The binder covers a patch of the NTF2-related export protein from Flustrina where helices meet strands and a connecting loop, a surface of both hydrophobic and charged side chains. Every structure and change in binding described here comes from a computational prediction, not an experiment.

The target sequence is: MTALLLSEKENFKFSEASEAATQFSKIFYERYDGRRQDLEKLYMLDATLIWNGNSVSGAANICKYLAELPPSGNTKVECIDCQPLPDDLTEGRTSMVVNVMGVIRYATRKPQSVPFTETFIMTTQSSNAGSIVWKIAKDCFRLIE

The starting design, a 67-residue minibinder, is: MSESMRKVIEIMGKKGYGPKSAKELVKDLALFFTEEEAREELKEEGIFTDEEIDLIIKVVREYRERN

Predicted complex (target, then binder):
Amino acid sequence: MTALLLSEKENFKFSEASEAATQFSKIFYERYDGRRQDLEKLYMLDATLIWNGNSVSGAANICKYLAELPPSGNTKVECIDCQPLPDDLTEGRTSMVVNVMGVIRYATRKPQSVPFTETFIMTTQSSNAGSIVWKIAKDCFRLIE
Amino acid sequence: MSESMRKVIEIMGKKGYGPKSAKELVKDLALFFTEEEAREELKEEGIFTDEEIDLIIKVVREYRERN
Repeated sequence: MTALLLSEKENFKFSEASEAATQFSKIFYERYDGRRQDLEKLYMLDATLIWNGNSVSGAANICKYLAELPPSGNTKVECIDCQPLPDDLTEGRTSMVVNVMGVIRYATRKPQSVPFTETFIMTTQSSNAGSIVWKIAKDCFRLIE
Repeated sequence: MSESMRKVIEIMGKKGYGPKSAKELVKDLALFFTEEEAREELKEEGIFTDEEIDLIIKVVREYRERN
């Protein structure tokens, strides 16, 4: 009953968020596995990361931190859940929460494969030209060991 | 489908990519990258001329206007 009563407008918003979250995750883990220097563009300037309990602030610092972690490969995303956040909770910014579950591989550990979870809070930025792009505002990553 | 998007599909086809890849490229650039970042991304791919990059960016702008 409740899901069938969602407005057509709300349904499009969830559909758009789901597509964006899926495409973003593909880009993110491709870069994490092979192009970590290119992750900085995906973060807001003042983004924050919690990486297995370690706090990092600022897109440049985050990118440097991730680049110093052990090399990874063949990250497999097994599940993505996302939900748009109401405008009144985000001061009018279009935002979404993205939960990713999957398996990441590090050649230097045994076993190589380890489950992980990652949560992004993503929000949009407007440019002077009026373009709207998604960036990571908050990032929380946990290896499940 | 716009005339410009048809040209992007043709550009990508000459490089061995199908229409789905062309549409995904435009969508990804529009959603996650500013125009300056998108130009950098296309240049780093190493397979596009400056003229081709300008056309792709035009299509990205058109995508944003519709969505």

Each variant carries one mutation in the binder and is compared with the reference, the best design up to that point.

Q: Phe32, in the binder's second helix, packs against target Ala20, Gln23, Phe24, Ile27 and Trp134 and makes a backbone hydrogen bond to Lys135. What does Phe32Ser do?

A: Predicted binding is far weaker, and the model cannot place the binder reliably. A small polar side chain probably leaves this largely hydrophobic pocket unfilled.

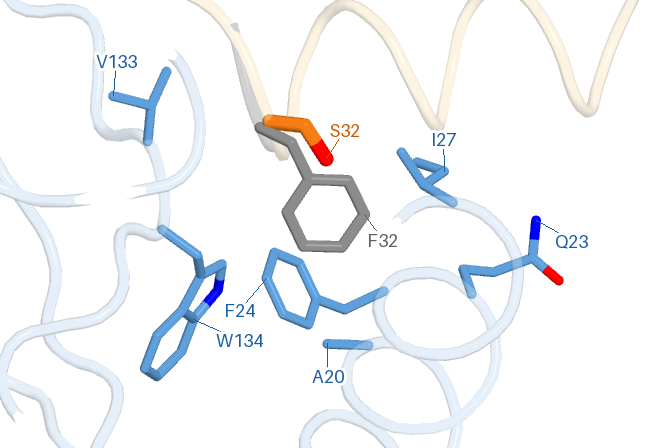
Phe32Ser overlaid on the reference pose near target Phe24, Ile27 and Trp134, with the old side chain gray, the new one orange and target residues blue. In every panel, a dashed line is a polar contact in that particular model; a bond that most other predictions lack is treated as absent in the text.

Q: Phe33, in the following loop, rests against target Arg31, Lys41 and Leu42. How does Phe33Trp fare?

A: It underperforms in silico, and its binding position is uncertain. Tryptophan is also aromatic, but its larger double ring may fit this space poorly.

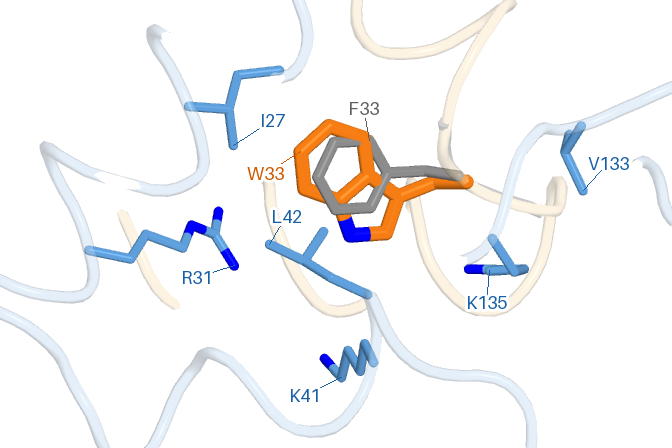
Phe33Trp with target Arg31, Lys41 and Leu42.

Q: Lys20, in the second helix, has no persistent contact with the target. What follows from Lys20Glu?

A: Predicted affinity increases, and this variant becomes the reference. Glu20 makes no lasting contact either, but binder Glu24 now packs against target Gln23 and hydrogen-bonds to it. The effect seems indirect, perhaps because a more negative binder suits the patch's many basic residues.

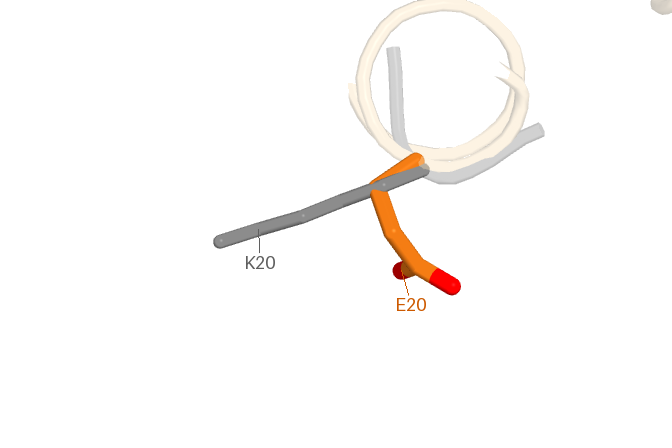
Lys20Glu, with no target residue near enough to draw.

Q: Leu31, in the second helix, forms a backbone-to-backbone hydrogen bond with target Trp134. What about Leu31Ile?

A: It scores below the reference. Ile31 keeps the bond and also packs against Trp134, so the contacts do not explain the drop. Isoleucine branches close to the backbone and may suit the helix less well.

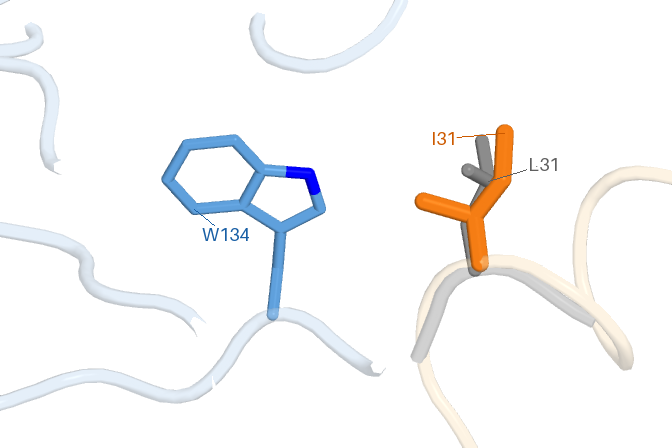
Leu31Ile beside target Trp134.

Q: Glu37, in the third helix, packs against target Lys41 and forms a salt bridge with Lys135. What happens with Glu37Arg?

A: Predicted affinity falls sharply, and no dependable complex emerges. The mutation removes the acidic partner of Lys135 and puts a positive charge near two target lysines, which probably repel it.

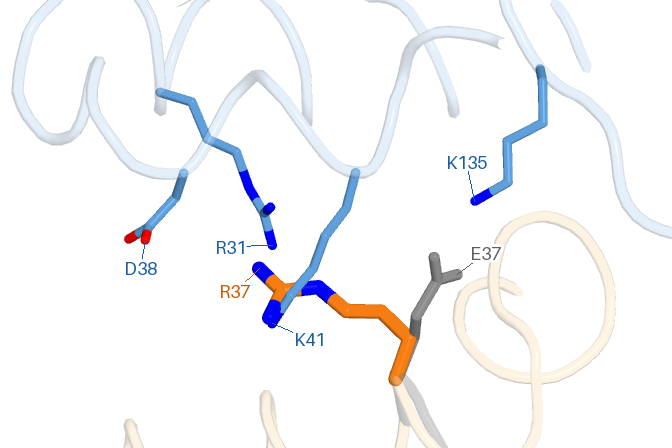
Glu37Arg overlaid on the reference pose, with target Arg31, Asp38, Lys41 and Lys135.

Q: Arg64, in the fourth helix, lies against target Ser131. How does Arg64Leu compare?

A: Predicted binding is weaker. Leu64 still touches Ser131, so the contacts offer no clear cause. A hydrophobic side chain may be less suited to this polar neighbor.

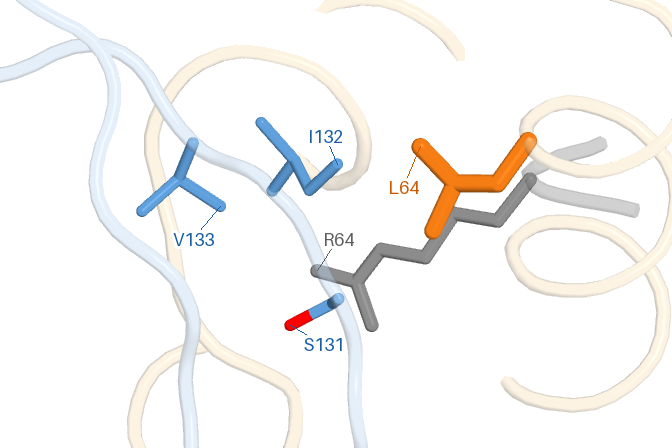
Arg64Leu with target Ser131, Ile132 and Val133.

Q: Binder Glu37 pairs with target Lys135 and leans on Lys41. What is the effect of Glu37Gln?

A: Predicted affinity is lower. Gln37 stays against Lys41, but the salt bridge to Lys135 becomes a hydrogen bond. Since the two side chains are nearly the same shape, the negative charge itself appears to matter.

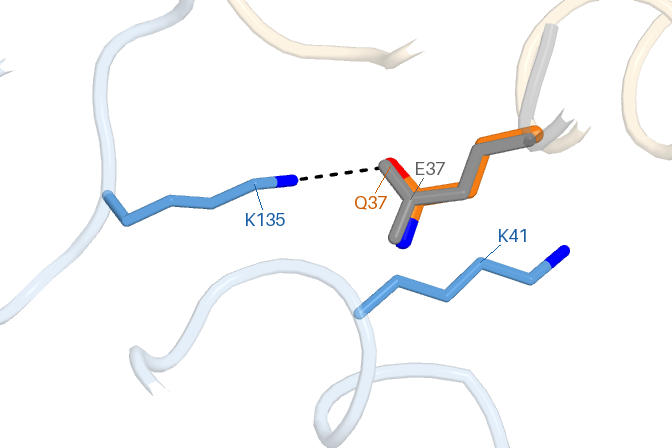
Glu37Gln with target Lys41 and Lys135.

Q: And Glu37Lys, replacing the same glutamate next to target Lys41 and Lys135?

A: This variant scores far below the reference and has no well-defined placement. As with arginine, an attraction probably turns into a repulsion.

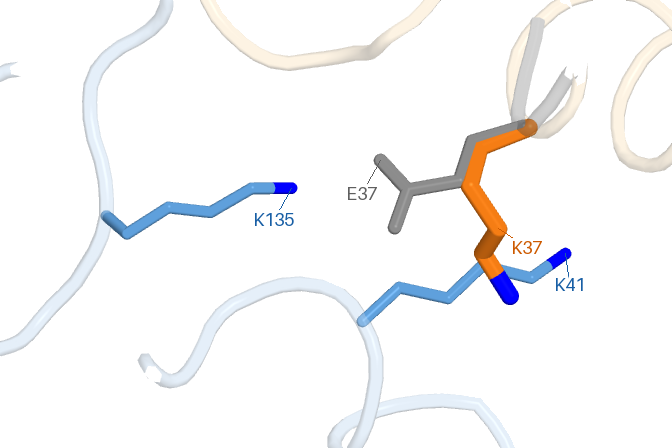
Glu37Lys overlaid on the reference pose, with target Lys41 and Lys135.

Q: Glu45, in the third helix, only grazes target Arg35. What does Glu45Tyr do?

A: Predicted affinity decreases. Tyr45 finds no stable contact with the target. Even a loose attraction between glutamate and Arg35 may be worth more than a ring with nothing to rest on.

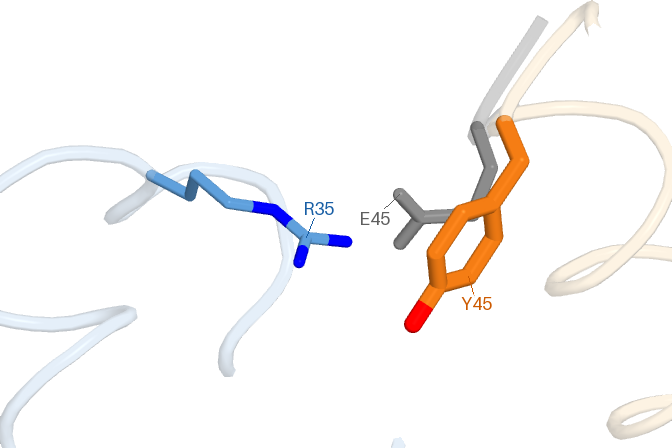
Glu45Tyr near target Arg35.

Q: Binder Phe32 sits among target Ala20, Gln23, Phe24, Ile27 and Trp134. How does Phe32Ile fare?

A: It underperforms badly in silico, with no trustworthy binding geometry. Hydrophobicity alone seems insufficient, and the pocket probably needs the reach and flat face of the ring.

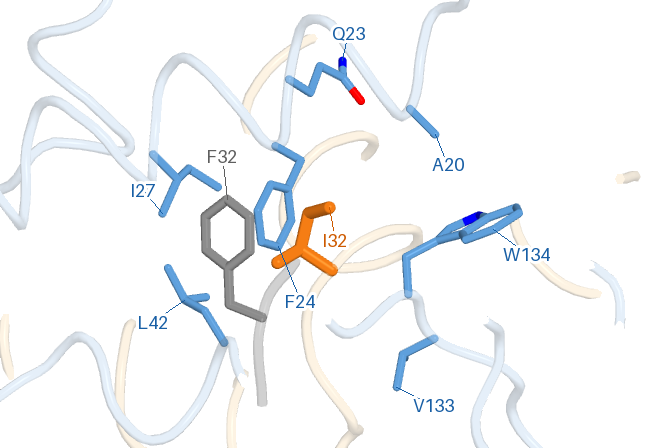
Phe32Ile with target Ala20, Gln23, Phe24, Ile27 and Trp134.

Q: Phe32Ser comes up again, now with Glu20 in the binder. What results from replacing the ring that packs against target Phe24, Ile27 and Trp134?

A: Predicted affinity is again much lower, and the placement is again unreliable. Whatever Glu20 contributes does not appear to make up for the missing ring.

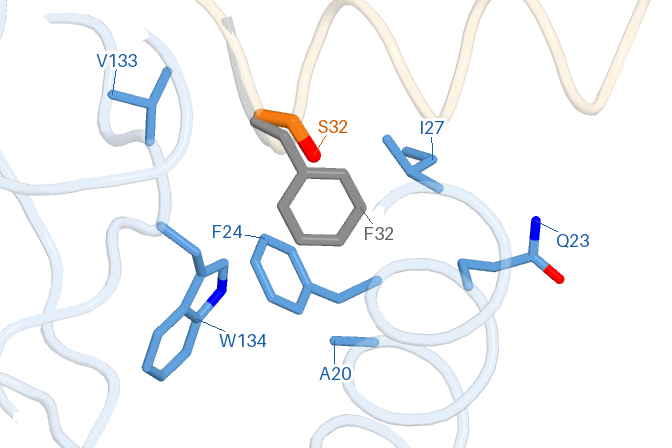
Phe32Ser overlaid on the reference pose, with target Phe24, Ile27 and Trp134.

Q: What does Glu37Gly do, removing the side chain that meets target Lys41 and Lys135?

A: Predicted binding is much weaker, and the model settles on no clear arrangement. Glycine adds no positive charge, so repulsion cannot be the whole story at this position. Losing the partner for Lys135 probably matters, and glycine may also loosen the helix.

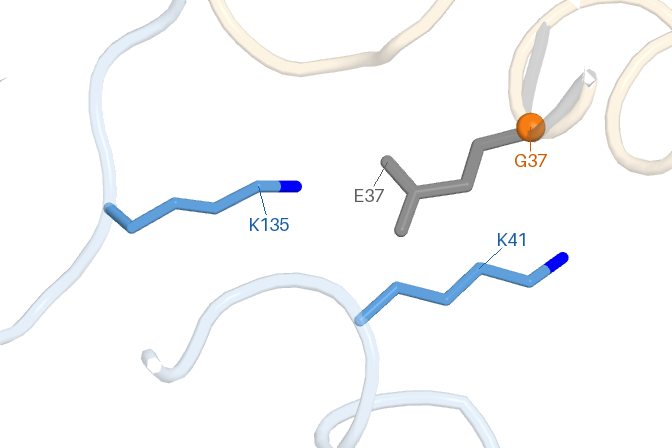
Glu37Gly overlaid on the reference pose, with target Lys41 and Lys135.

Q: Binder Phe32 combines packing around target Phe24 and Trp134 with a backbone hydrogen bond to Lys135. What about Phe32Pro?

A: It scores far below the reference, and the binder's position is left in doubt. Like serine and isoleucine, proline lacks the aromatic ring, and it may distort the helix as well.

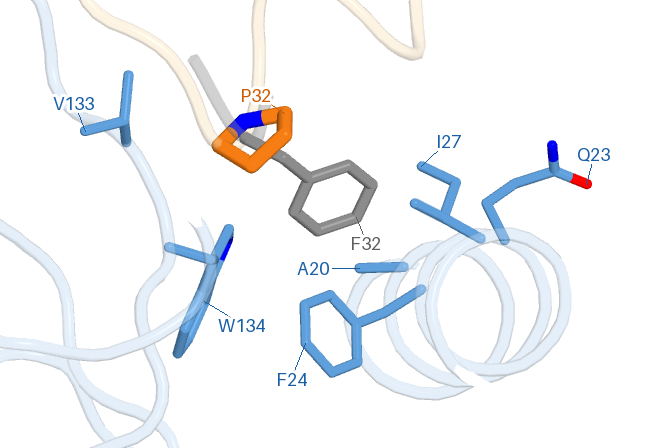
Phe32Pro overlaid on the reference pose, with target Gln23, Phe24, Ile27 and Trp134.

Q: Asp28, in the second helix, hydrogen-bonds to target Gln23 and packs against Ile27. How does Asp28Ser compare?

A: It outperforms the reference in silico and takes its place, keeping Glu20. Ser28 retains the hydrogen bond but no longer touches Ile27. Binder Lys27 now packs against target Gln23, while binder Glu24 loses its contacts there. A small neutral hydroxyl may supply the bond without holding a charge beside hydrophobic Ile27.

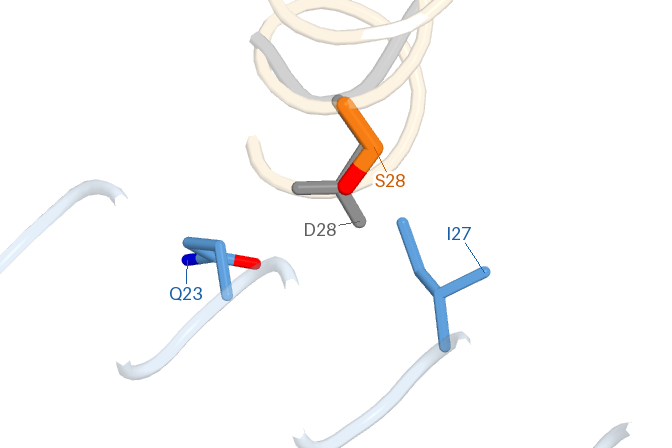
Asp28Ser with target Gln23 and Ile27.

Q: With Ser28 in place, binder Glu37 still contacts target Lys41 and Lys135. What does Glu37Lys do in this background?

A: Predicted affinity drops steeply once more, with no credible docked structure. The preference for an acid here seems unaffected by the change at binder position 28.

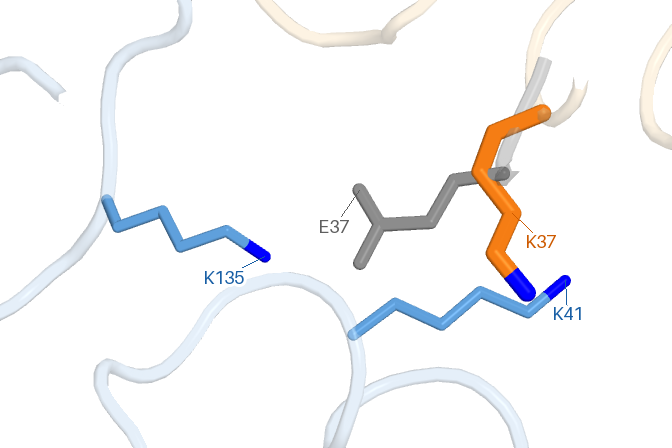
Glu37Lys with target Lys41 and Lys135.

Q: Lys27, in the second helix, forms a salt bridge with target Glu19 and packs against Gln23. What follows from Lys27Arg?

A: Predicted affinity is essentially unchanged, so the reference keeps lysine. Arg27 preserves both interactions, and adds packing against Glu19 and a hydrogen bond to Gln23. Either long, positive side chain seems adequate, and extra contacts need not bring a gain.

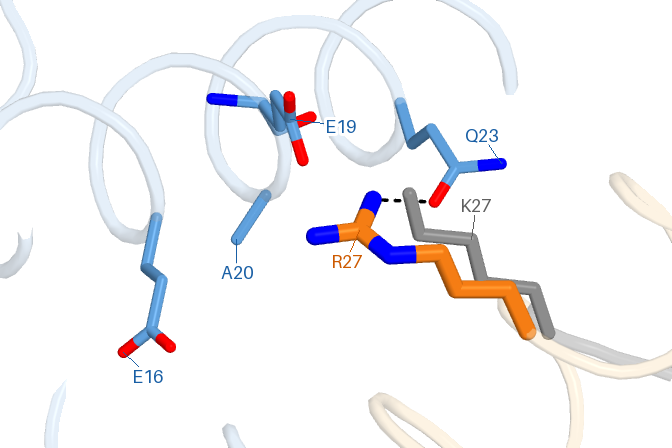
Lys27Arg with target Glu16, Glu19, Ala20 and Gln23.

Q: Binder Phe33 lies against target Arg31, Lys41 and Leu42. What happens with Phe33Glu?

A: Predicted binding is far weaker, and the complex cannot be modelled with confidence. Despite the positive charges nearby, this spot probably needs a nonpolar surface against Leu42 and the carbon stems of the basic side chains. Together with the tryptophan result, this suggests that both size and chemistry count.

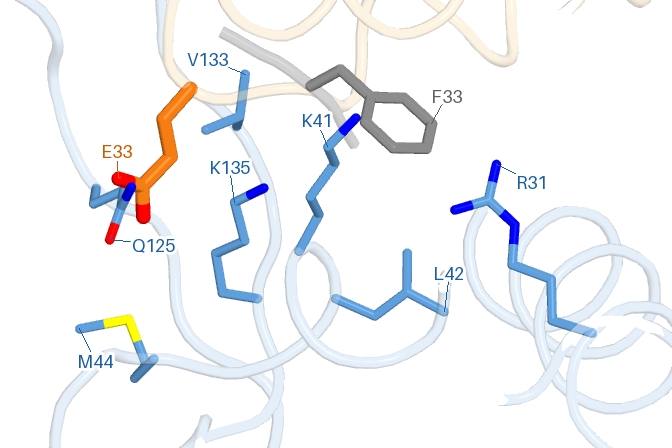
Phe33Glu overlaid on the reference pose, with target Arg31, Lys41 and Leu42.

Q: Glu24, in the second helix, now forms a salt bridge with target Lys26. How does Glu24Asp fare?

A: Predicted affinity is higher, and the variant becomes the reference. Asp24 keeps the salt bridge and gains a backbone hydrogen bond with target Gln23. Binder Leu31 now packs against Gln23, binder Phe33 trades target Arg31 for Ile27, and binder Phe32 loses touch with target Ala20. The shorter acid may let the helix seat itself a little differently.

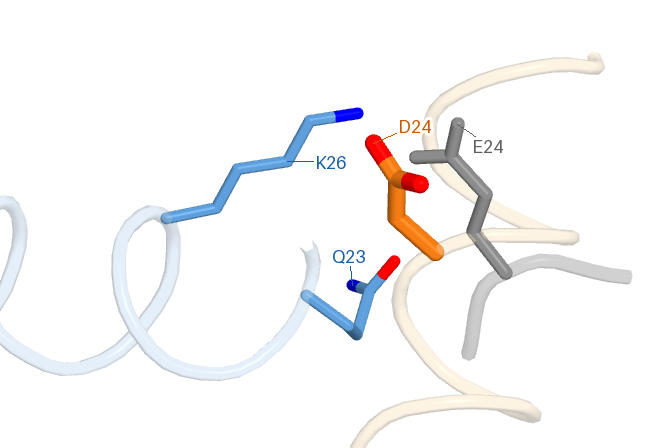
Glu24Asp with target Gln23 and Lys26.

The best design overall carries Lys20Glu, Asp28Ser and Glu24Asp. Its predicted binding is far stronger than that of the starting design, and its interface is modelled with confidence.

Its sequence is: MSESMRKVIEIMGKKGYGPESAKDLVKSLALFFTEEEAREELKEEGIFTDEEIDLIIKVVREYRERN

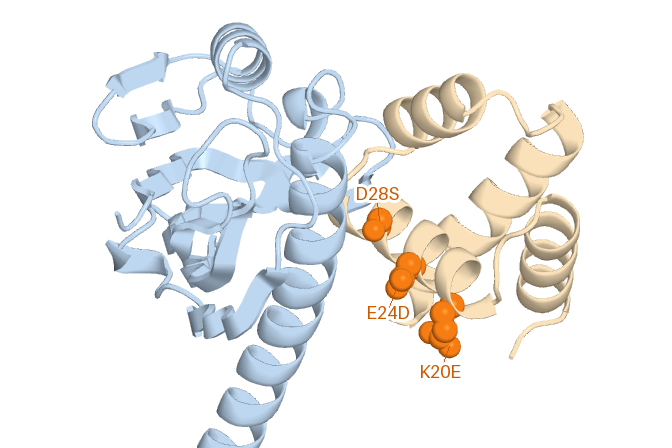
The final complex, with the target pale blue, the binder pale orange and the mutated side chains as orange spheres.

The predictions favor a binder built around two phenylalanines and an acid. Phe32 fills the pocket formed by target Gln23, Phe24, Ile27 and Trp134, and Phe33 covers target Ile27, Lys41 and Leu42. Binder Glu37 pairs with target Lys135, and a neutral amide only partly stands in for it. Binder Glu40, Glu41, Glu44 and Glu45 add salt bridges across target Arg31, Arg35 and Lys41, although only Glu45 of these is varied here.

Along the second helix, the model prefers a short acid at binder position 24 for target Lys26, lysine or arginine at 27 for target Glu19, and a small hydrogen-bonding residue at 28 for target Gln23. It also favors leucine at binder position 31, whose backbone bonds to target Trp134, and glutamate at 20, outside direct contact.

The changes to avoid, by these predictions, are above all loss of the ring at binder position 32, an acid at 33, and a positive charge or glycine at 37. Tryptophan at 33, isoleucine at 31, tyrosine at 45 and leucine at 64 carry smaller but clear computed costs.